Side-chain changes in an antibody Fv against acylphosphatase

The surface of acylphosphatase covered by this antibody Fv centres on a helix bearing both hydrophobic and charged side chains. It extends over the strand and loop leading into that helix, a neighbouring loop and the C-terminal tail. All structures here are computed, and every statement about binding comes from a prediction of the interface, with nothing measured.

Target sequence: MKKAVRMYIDGTIQDVFFRGFVKENAERHNVKGFVRNLEDGRVEIFLEGNIDDVNKVVELCKKGPKHSQIKGIDMRPEKFQDFKTFKILHI

Starting design: VH: QITLKESGPTLVKPTQTLTLTCTFSGFSDTGVPTMDSWIRQPPGKALEWLASITNTDEINYNPSLKSRLTVTKDTSKNQVVLTMTNMDPVDTATYYCARLDEDSNHYWGQGTLVTVSS VL: DIQMTQSPSSLSTSVGDRVTITCRASQDIGGYLAWYQQKPGKAPKLLIYDATSLRSGVASRFSGSGSGTDFTFTISSLQPEDVATYFCQQTRKAPYTFGQGTKLEIK

The two are predicted to dock like this:
């Protein structure tokens, strides 16, 4: 079974290590999508793949890397967009 | 045991392109995420961050210099390379490479002075 | 960009005195702040990471405090070897900007 989710994470997060954390965990679990910082300071994450793999990455992102101060998480189900890789997006 | 070493020319002429190499030695493969940066310091002035590249190949540039900077890495040689185009005498500075890891370890090279002069 | 405003720009005081240096960030950086010591002709040396944590091997007279936008670096009892320039750097968000530095001297 396949799953796609969009996450919005709010908190005081070290930008480059959080994005790297998400990318490495997504790649390790064969999950596709992207991560990017929004202008409002939140981190947007899109994850798609096998349901068990997506669920694993979701739980890792909720925890975050060391020193993260995650204040809030908003998740939404999404339509599958057929990403070929996991990307860090800018802007 | 753990070292970062900057290498490259110490004198360049205005308009020339500067290429600097940072060589990393003594690091074990711990899996800890890293960010490698280039930083410069003009004589008697503040430090200025120029660019970074991470273990996941994310590159960031100082926006004021972005059009002049390129960072690449050669993982097989444990090297990170900075290219800076159209050098000017105001770019005279000591150039450092540095590593920050996710465990908050900070490592700096000794720096190399680059003089831009006719 | 996150601007780091460091004060004072220079300080001259006596051996044994308490030294206080401040950095103010233009945006919330949580605890992602480092304090460096730099002696002439040398690379910066990390003293404090994550705003408050003393690096292993650094003397206990050095300390850091603060979170968010306002940060303080303290030398509890100034020693002759502490003559240097001190810098803060935020590491939350690129560009990873530095304070202008505080030159510390002994009278």
């Amino acid at each position: 079974m396949k799953k796609a989710v969009r996450m919005y994470i709010d908190g005081t997060i070290q930008d480059v290590f959080f994005r790297g954390f998400v990318k490495e965990n997504a790649e390790r679990h064969n999950v596709k999508g992207f991560v990017r910082n929004l202008e409002d300071g939140r981190v947007e994450i899109f994850l798609e793949g096998n349901i068990d793999d997506v669920n694993k990455v979701v739980e890792l992102c909720k925890k975050g890397p060391k020193h993260s101060q995650i204040k809030g998480i908003d998740m939404r189900p999404e339509k599958f967009q057929d990403f070929k890789t996991f990307k860090i997006l800018h802007i | 045991q753990i070292t970062l070493k900057e290498s490259g020319p110490t004198l360049v002429k205005p308009t020339q392109t500067l290429t600097l190499t940072c060589t990393f030695s003594g690091f074990s493969d711990t899996g800890v995420p890293t960010m490698d940066s280039w930083i410069r310091q003009p004589p008697g002035k503040a430090l200025e961050w120029l660019a970074s590249i991470t273990n996941t190949d994310e590159i960031n540039y100082n926006p004021s210099l972005k059009s002049r900077l390129t960072v690449t890495k050669d993982t097989s040689k444990n090297q990170v390379v900075l290219t800076m185009t159209n050098m000017d005498p105001v770019d005279t500075a000591t150039y450092y490479c540095a590593r920050l890891d996710e465990d908050s370890n900070h490592y700096w090279g000794q720096g190399t002075l680059v003089t831009v002069s006719s | 960009d996150i601007q780091m405003t460091q004060s004072p720009s220079s300080l001259s005081t006596s051996v044994g005195d308490r030294v206080t240096i401040t950095c103010r960030a233009s945006q919330d950086i949580g605890g992602y702040l480092a304090w460096y010591q730099q002696k002439p002709g040398k690379a910066p040396k990390l003293l404090i990471y994550d705003a408050t944590s003393l690096r292993s091997g650094v003397a206990s007279r050095f300390s850091g405090s603060g979170s968010g936008t306002d940060f303080t670096f303290t030398i509890s009892s100034l020693q002759p070897e502490d003559v240097a320039t001190y810098f803060c750097q935020q590491t939350r968000k690129a560009p990873y900007t530095f304070g202008q530095g505080t030159k510390l001297e002994i009278k």

Residues are numbered sequentially along each chain, without an antibody numbering scheme. At the start, heavy-chain P33, M35 and L100 gather around target F17, while heavy-chain E58 pairs with target R19. The light chain lies along target T12 to D15, using Y32 and its third loop, CDR-L3. Each candidate makes one change to the template, the best design so far, and is compared with it.

The first candidate, heavy-chain M35→I in CDR-H1, is predicted to be neutral. Isoleucine rests against target V16 and F17 as methionine does, suggesting that either aliphatic side chain suits this patch. Light-chain Y96 loses its hydrogen bond to target D15 at no evident cost. The template keeps methionine.

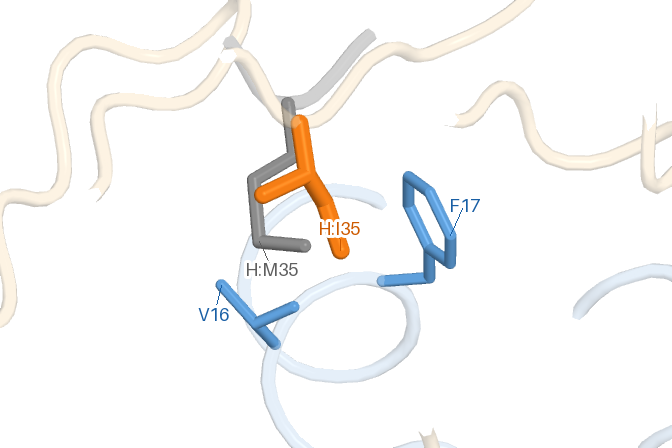
Heavy-chain M35→I beside target V16 and F17, with the old side chain gray, the new one orange and target residues blue. Throughout, dashed lines are the polar contacts of just the one model drawn; the text follows the consensus of the predictions, so the two can differ.

Next door, heavy-chain T34→S leaves the prediction about level. Both threonine and serine only graze target F17, so the missing methyl group probably contributes little. Heavy-chain M35 slips off F17, and the change is not kept.

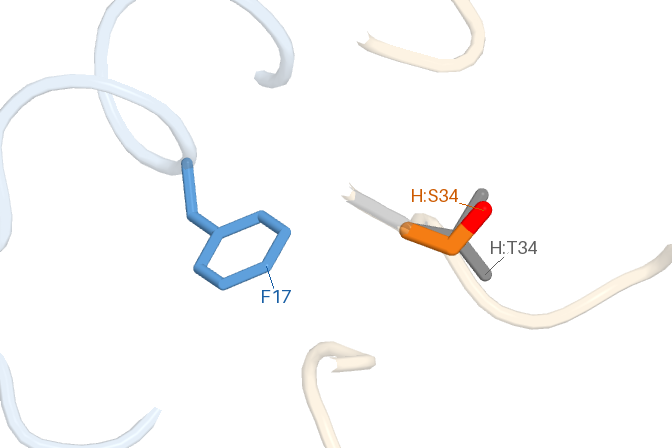
Heavy-chain T34→S near target F17.

With heavy-chain E58→W in CDR-H2, the modelled interface deteriorates sharply. Glutamate forms a salt bridge with target R19 and lies against target I88 and H90. The tryptophan variant cannot be placed reliably, so its contacts are unknown, but lost charge and added bulk are both plausible causes.

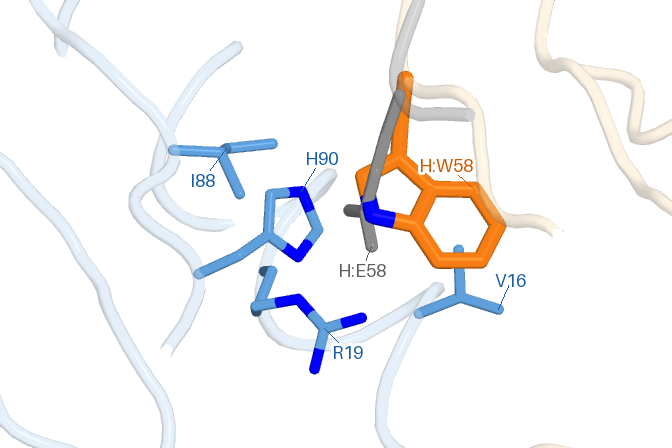
Heavy-chain E58→W laid onto the template's pose, with target V16, R19, I88 and H90.

Heavy-chain T34→K is predicted to be tolerated, without gain. Despite its length and positive charge, lysine stays as marginal to target F17 as threonine, and heavy-chain M35 again loses its contact with that ring. Threonine stays.

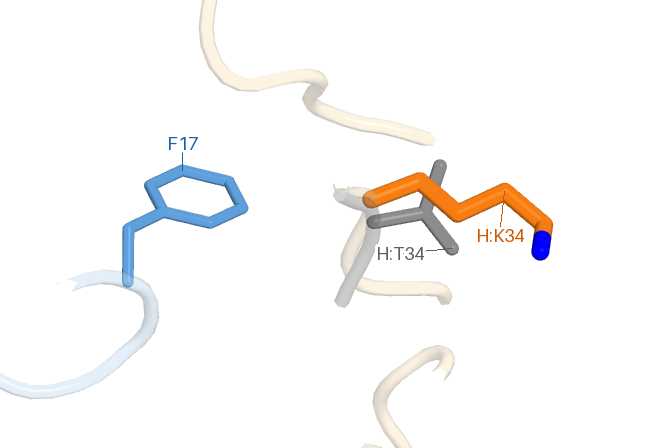
Heavy-chain T34→K near target F17.

In CDR-H3, heavy-chain E102→S comes out about even with the template and is set aside. Glutamate skims target F17, P65, K66 and H67, whereas serine settles against F17. Light-chain D50 and Y96 gain packing with target H67 and D15, respectively, but heavy-chain T56 loses its backbone hydrogen bond to target K23 and heavy-chain E58 leaves target I88. Removing this charge is apparently not enough to help.

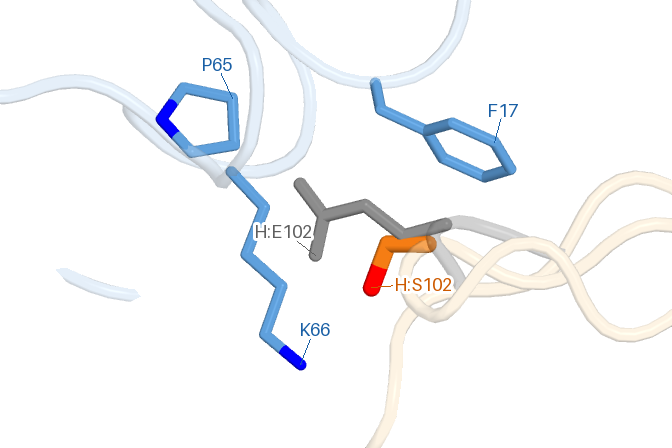
Heavy-chain E102→S with target F17, P65 and K66.

The prediction is also indifferent to heavy-chain N55→K in CDR-H2. Asparagine hydrogen-bonds to target E24, and although lysine could in principle pair with that acid, it finds no lasting partner. The bond from heavy-chain T56 to target K23 also disappears, suggesting that these polar links carry little weight. The template is unchanged.

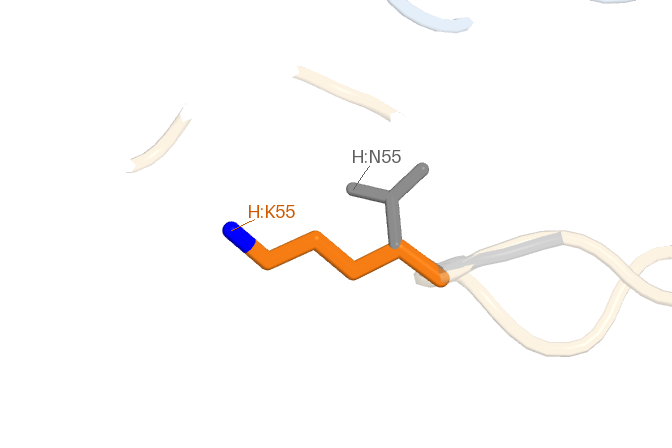
Heavy-chain N55→K, with the template laid onto the new pose and no target residue near enough to draw.

Heavy-chain E58→F is predicted to be severely damaging. Phenylalanine cannot replace the salt bridge to target R19, and the model gives no trustworthy placement from which to read new contacts. As with tryptophan, the likely problem is an uncharged ring where the target offers an arginine.

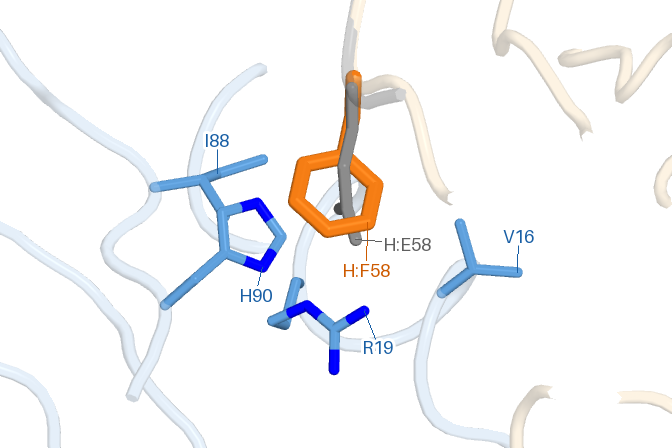
Heavy-chain E58→F laid onto the template's pose, with target V16, R19, I88 and H90.

Heavy-chain E102→M is predicted to stabilize the complex, and this candidate becomes the template. Where glutamate made only glancing contact, methionine lies against target F17 and F21. Light-chain D50 and Y96 gain the same packing as with serine, so the advantage probably comes from a flexible hydrophobic side chain reaching further across the aromatic patch. It comes despite heavy-chain N55 and T56 losing their contacts with target K23 and E24.

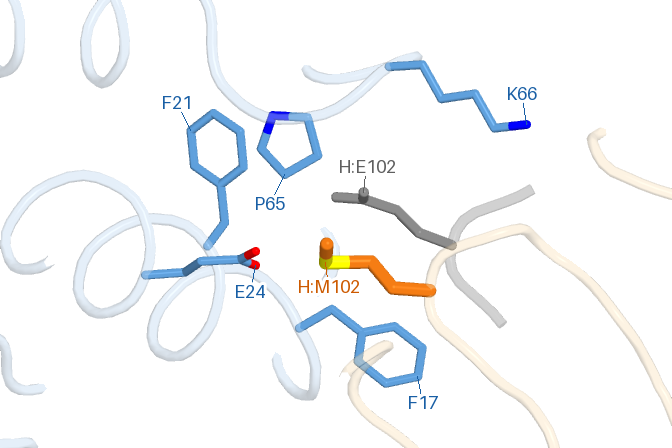
Heavy-chain E102→M with target F17, F21, E24, P65 and K66.

The adjacent change, heavy-chain D101→P, falls far behind the new template in the prediction. Neither residue does more than brush target F17, but heavy-chain M35 comes away from target V16 and heavy-chain L100 from F17. New contacts from heavy-chain T54 and E58 to target V16, and from heavy-chain N55 to target E24, do not compensate. Proline restricts the backbone and lacks an amide hydrogen, so it may distort CDR-H3.

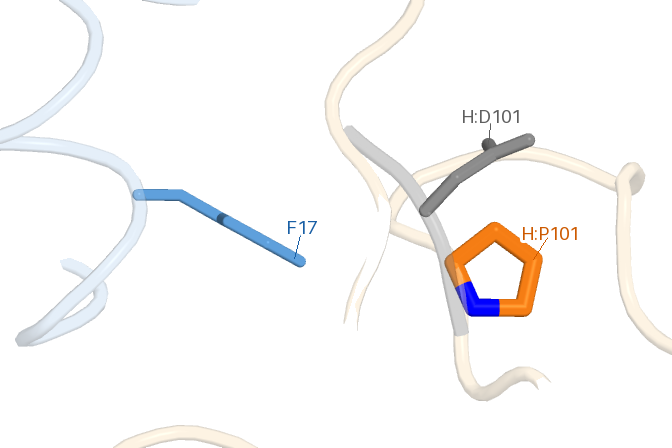
Heavy-chain D101→P near target F17.

Heavy-chain M35→F is predicted to destabilize the complex greatly. Phenylalanine touches target V16 and F17 just as methionine does, so the contacts do not explain the result. Since isoleucine was tolerated on the earlier template, the space may simply be too tight for a rigid ring.

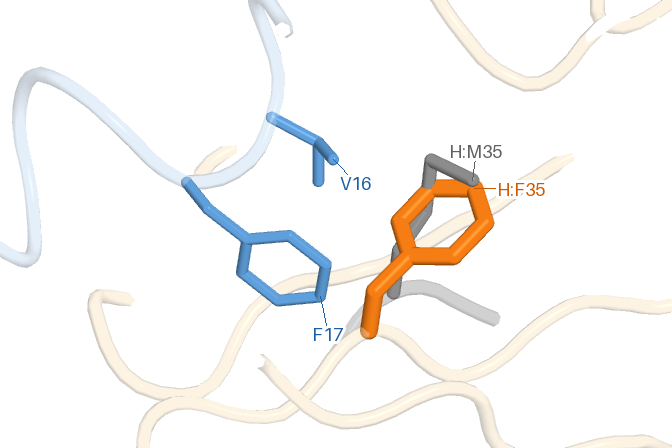
Heavy-chain M35→F beside target V16 and F17.

In CDR-L1, light-chain G30→L is predicted to be deleterious. Glycine sits at the fringe of target T12 and Q69, while leucine reaches target K71. Heavy-chain E58 regains target I88, but target D15 loses its hydrogen bond with the light-chain A94 backbone and its packing with light-chain Y96. The added bulk may shift the light chain's seating around D15, and glycine is retained.

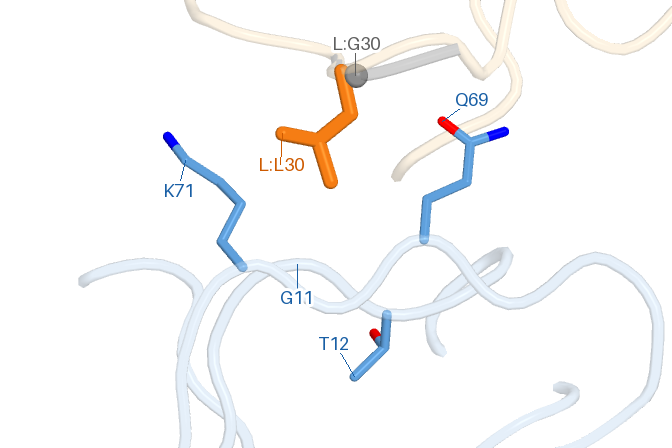
Light-chain G30→L with target G11, T12, Q69 and K71, the template laid onto the new pose.

Heavy-chain T34→Y makes no appreciable difference to the modelled interface and is not adopted. Tyrosine, like threonine, scarcely meets target F17. With small, charged and aromatic replacements all neutral, this side chain probably points away from the target.

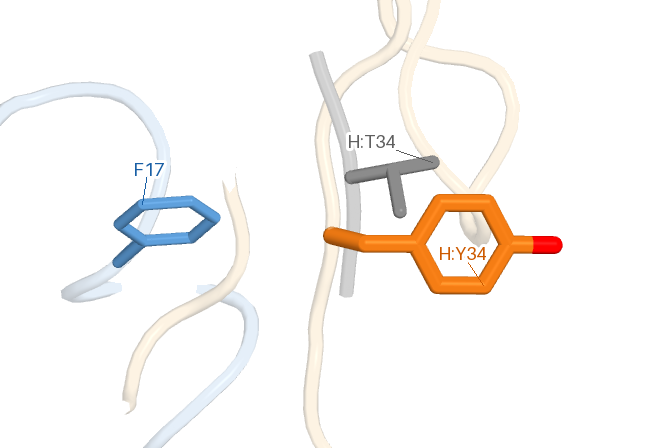
Heavy-chain T34→Y near target F17.

Heavy-chain E58→D comes out ahead in the prediction and joins M102 in the template. Aspartate preserves the salt bridge to target R19, makes a hydrogen bond to target H90 in place of simple packing, and adds contact with target V16 and I88. Heavy-chain N55 and T56 recover their contacts with target E24, while light-chain K93 leaves target D15. The shorter acid may let CDR-H2 sit closer while keeping the charge that both aromatic replacements lacked.

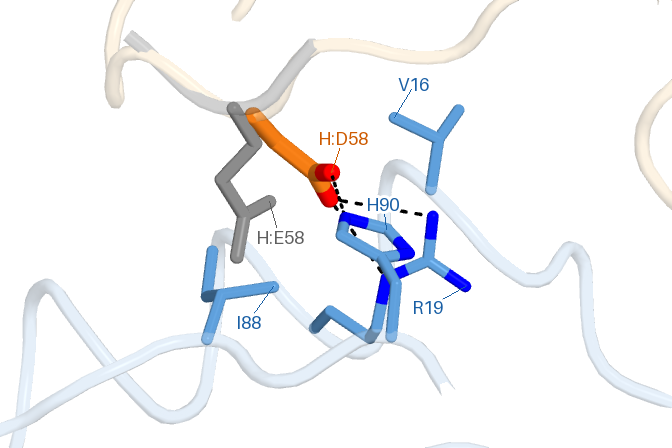
Heavy-chain E58→D with target V16, R19, I88 and H90, the preceding template laid onto the new pose.

For heavy-chain L100→I in CDR-H3, the predicted effect is neutral. Leucine presses against target F17, whereas isoleucine, branching nearer the backbone, hardly reaches it, and heavy-chain M35 also loses that contact. The contacts do not show why this costs so little. Leucine remains.

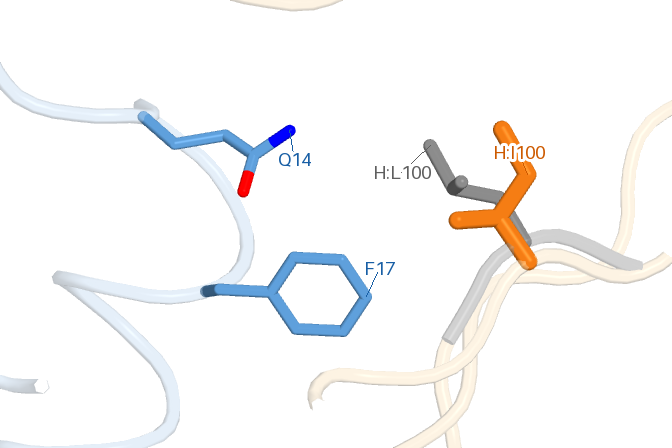
Heavy-chain L100→I with target Q14 and F17.

Light-chain T91→L in CDR-L3 is predicted to be tolerated but does not displace the template. Leucine gives up threonine's side-chain hydrogen bond to target Q14 while keeping the backbone one, and light-chain K93 returns to target D15. The hydroxyl therefore appears dispensable.

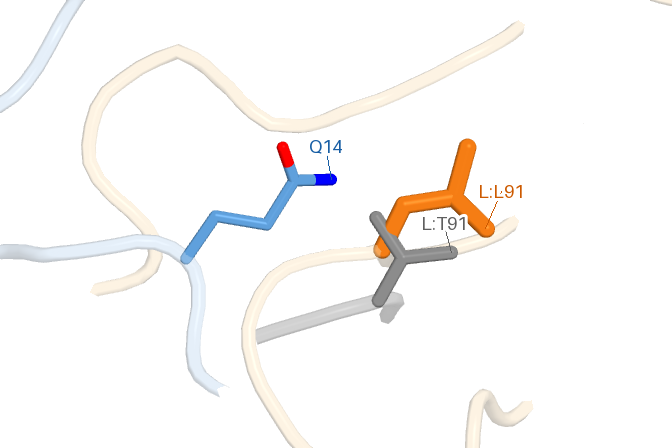
Light-chain T91→L beside target Q14.

With heavy-chain P33→I in CDR-H1, the modelled interface improves greatly, and the change is kept. Proline contacts only target F17, while isoleucine extends along the helix to G20 and E24 as well. Glycine leaves a hollow on a helix surface, which a branched hydrophobic side chain plausibly fills. Heavy-chain D57 also gains a salt bridge to target K23 as heavy-chain N55 loses its bond to target E24, so loop adjustment may contribute.

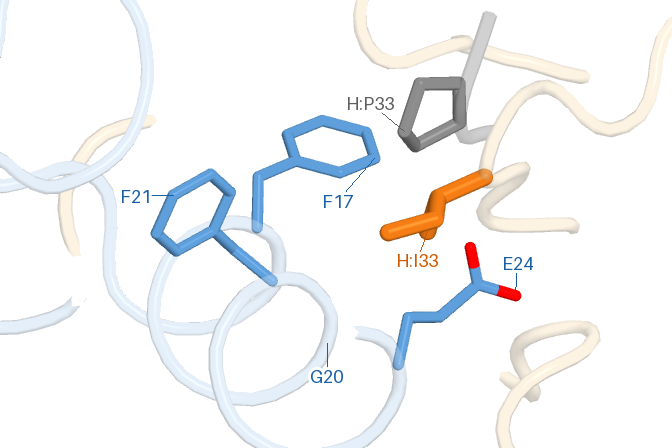
Heavy-chain P33→I with target F17, G20, F21 and E24.

The best design overall combines heavy-chain P33→I, E58→D and E102→M with the starting light chain. It comes out far ahead of the start in the prediction, and its interface is modelled with confidence.

Final design: VH: QITLKESGPTLVKPTQTLTLTCTFSGFSDTGVITMDSWIRQPPGKALEWLASITNTDDINYNPSLKSRLTVTKDTSKNQVVLTMTNMDPVDTATYYCARLDMDSNHYWGQGTLVTVSS VL: DIQMTQSPSSLSTSVGDRVTITCRASQDIGGYLAWYQQKPGKAPKLLIYDATSLRSGVASRFSGSGSGTDFTFTISSLQPEDVATYFCQQTRKAPYTFGQGTKLEIK

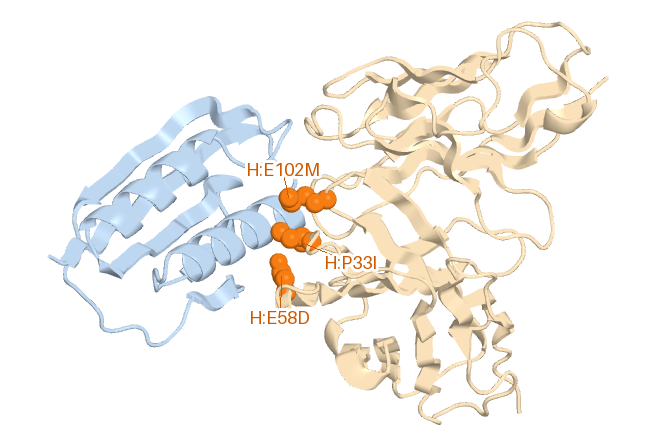
The whole final complex, with the target pale blue, the binder pale orange and side chains that differ from the start as orange spheres.

Against this target, the predictions favor aliphatic side chains around the helix face bearing V16, F17 and G20. Heavy-chain I33, M35, L100 and M102 all meet target F17 in the final model, with I33 reaching along the helix and M102 now touching target P65 in place of F21. They also favor an acid at heavy-chain 58, preferably the shorter aspartate, to engage target R19 and H90. On the light chain, Y32 covers target T12 to Q14, and CDR-L3 holds the stretch through D15 largely by hydrogen bonds involving backbone, so its positioning seems worth preserving.

The changes tried at heavy-chain 34, 55 and 100 and light-chain 91 offer no predicted gain. The predictions argue for avoiding aromatic rings at heavy-chain 35 and 58, proline at heavy-chain 101, and leucine in place of the glycine at light-chain 30.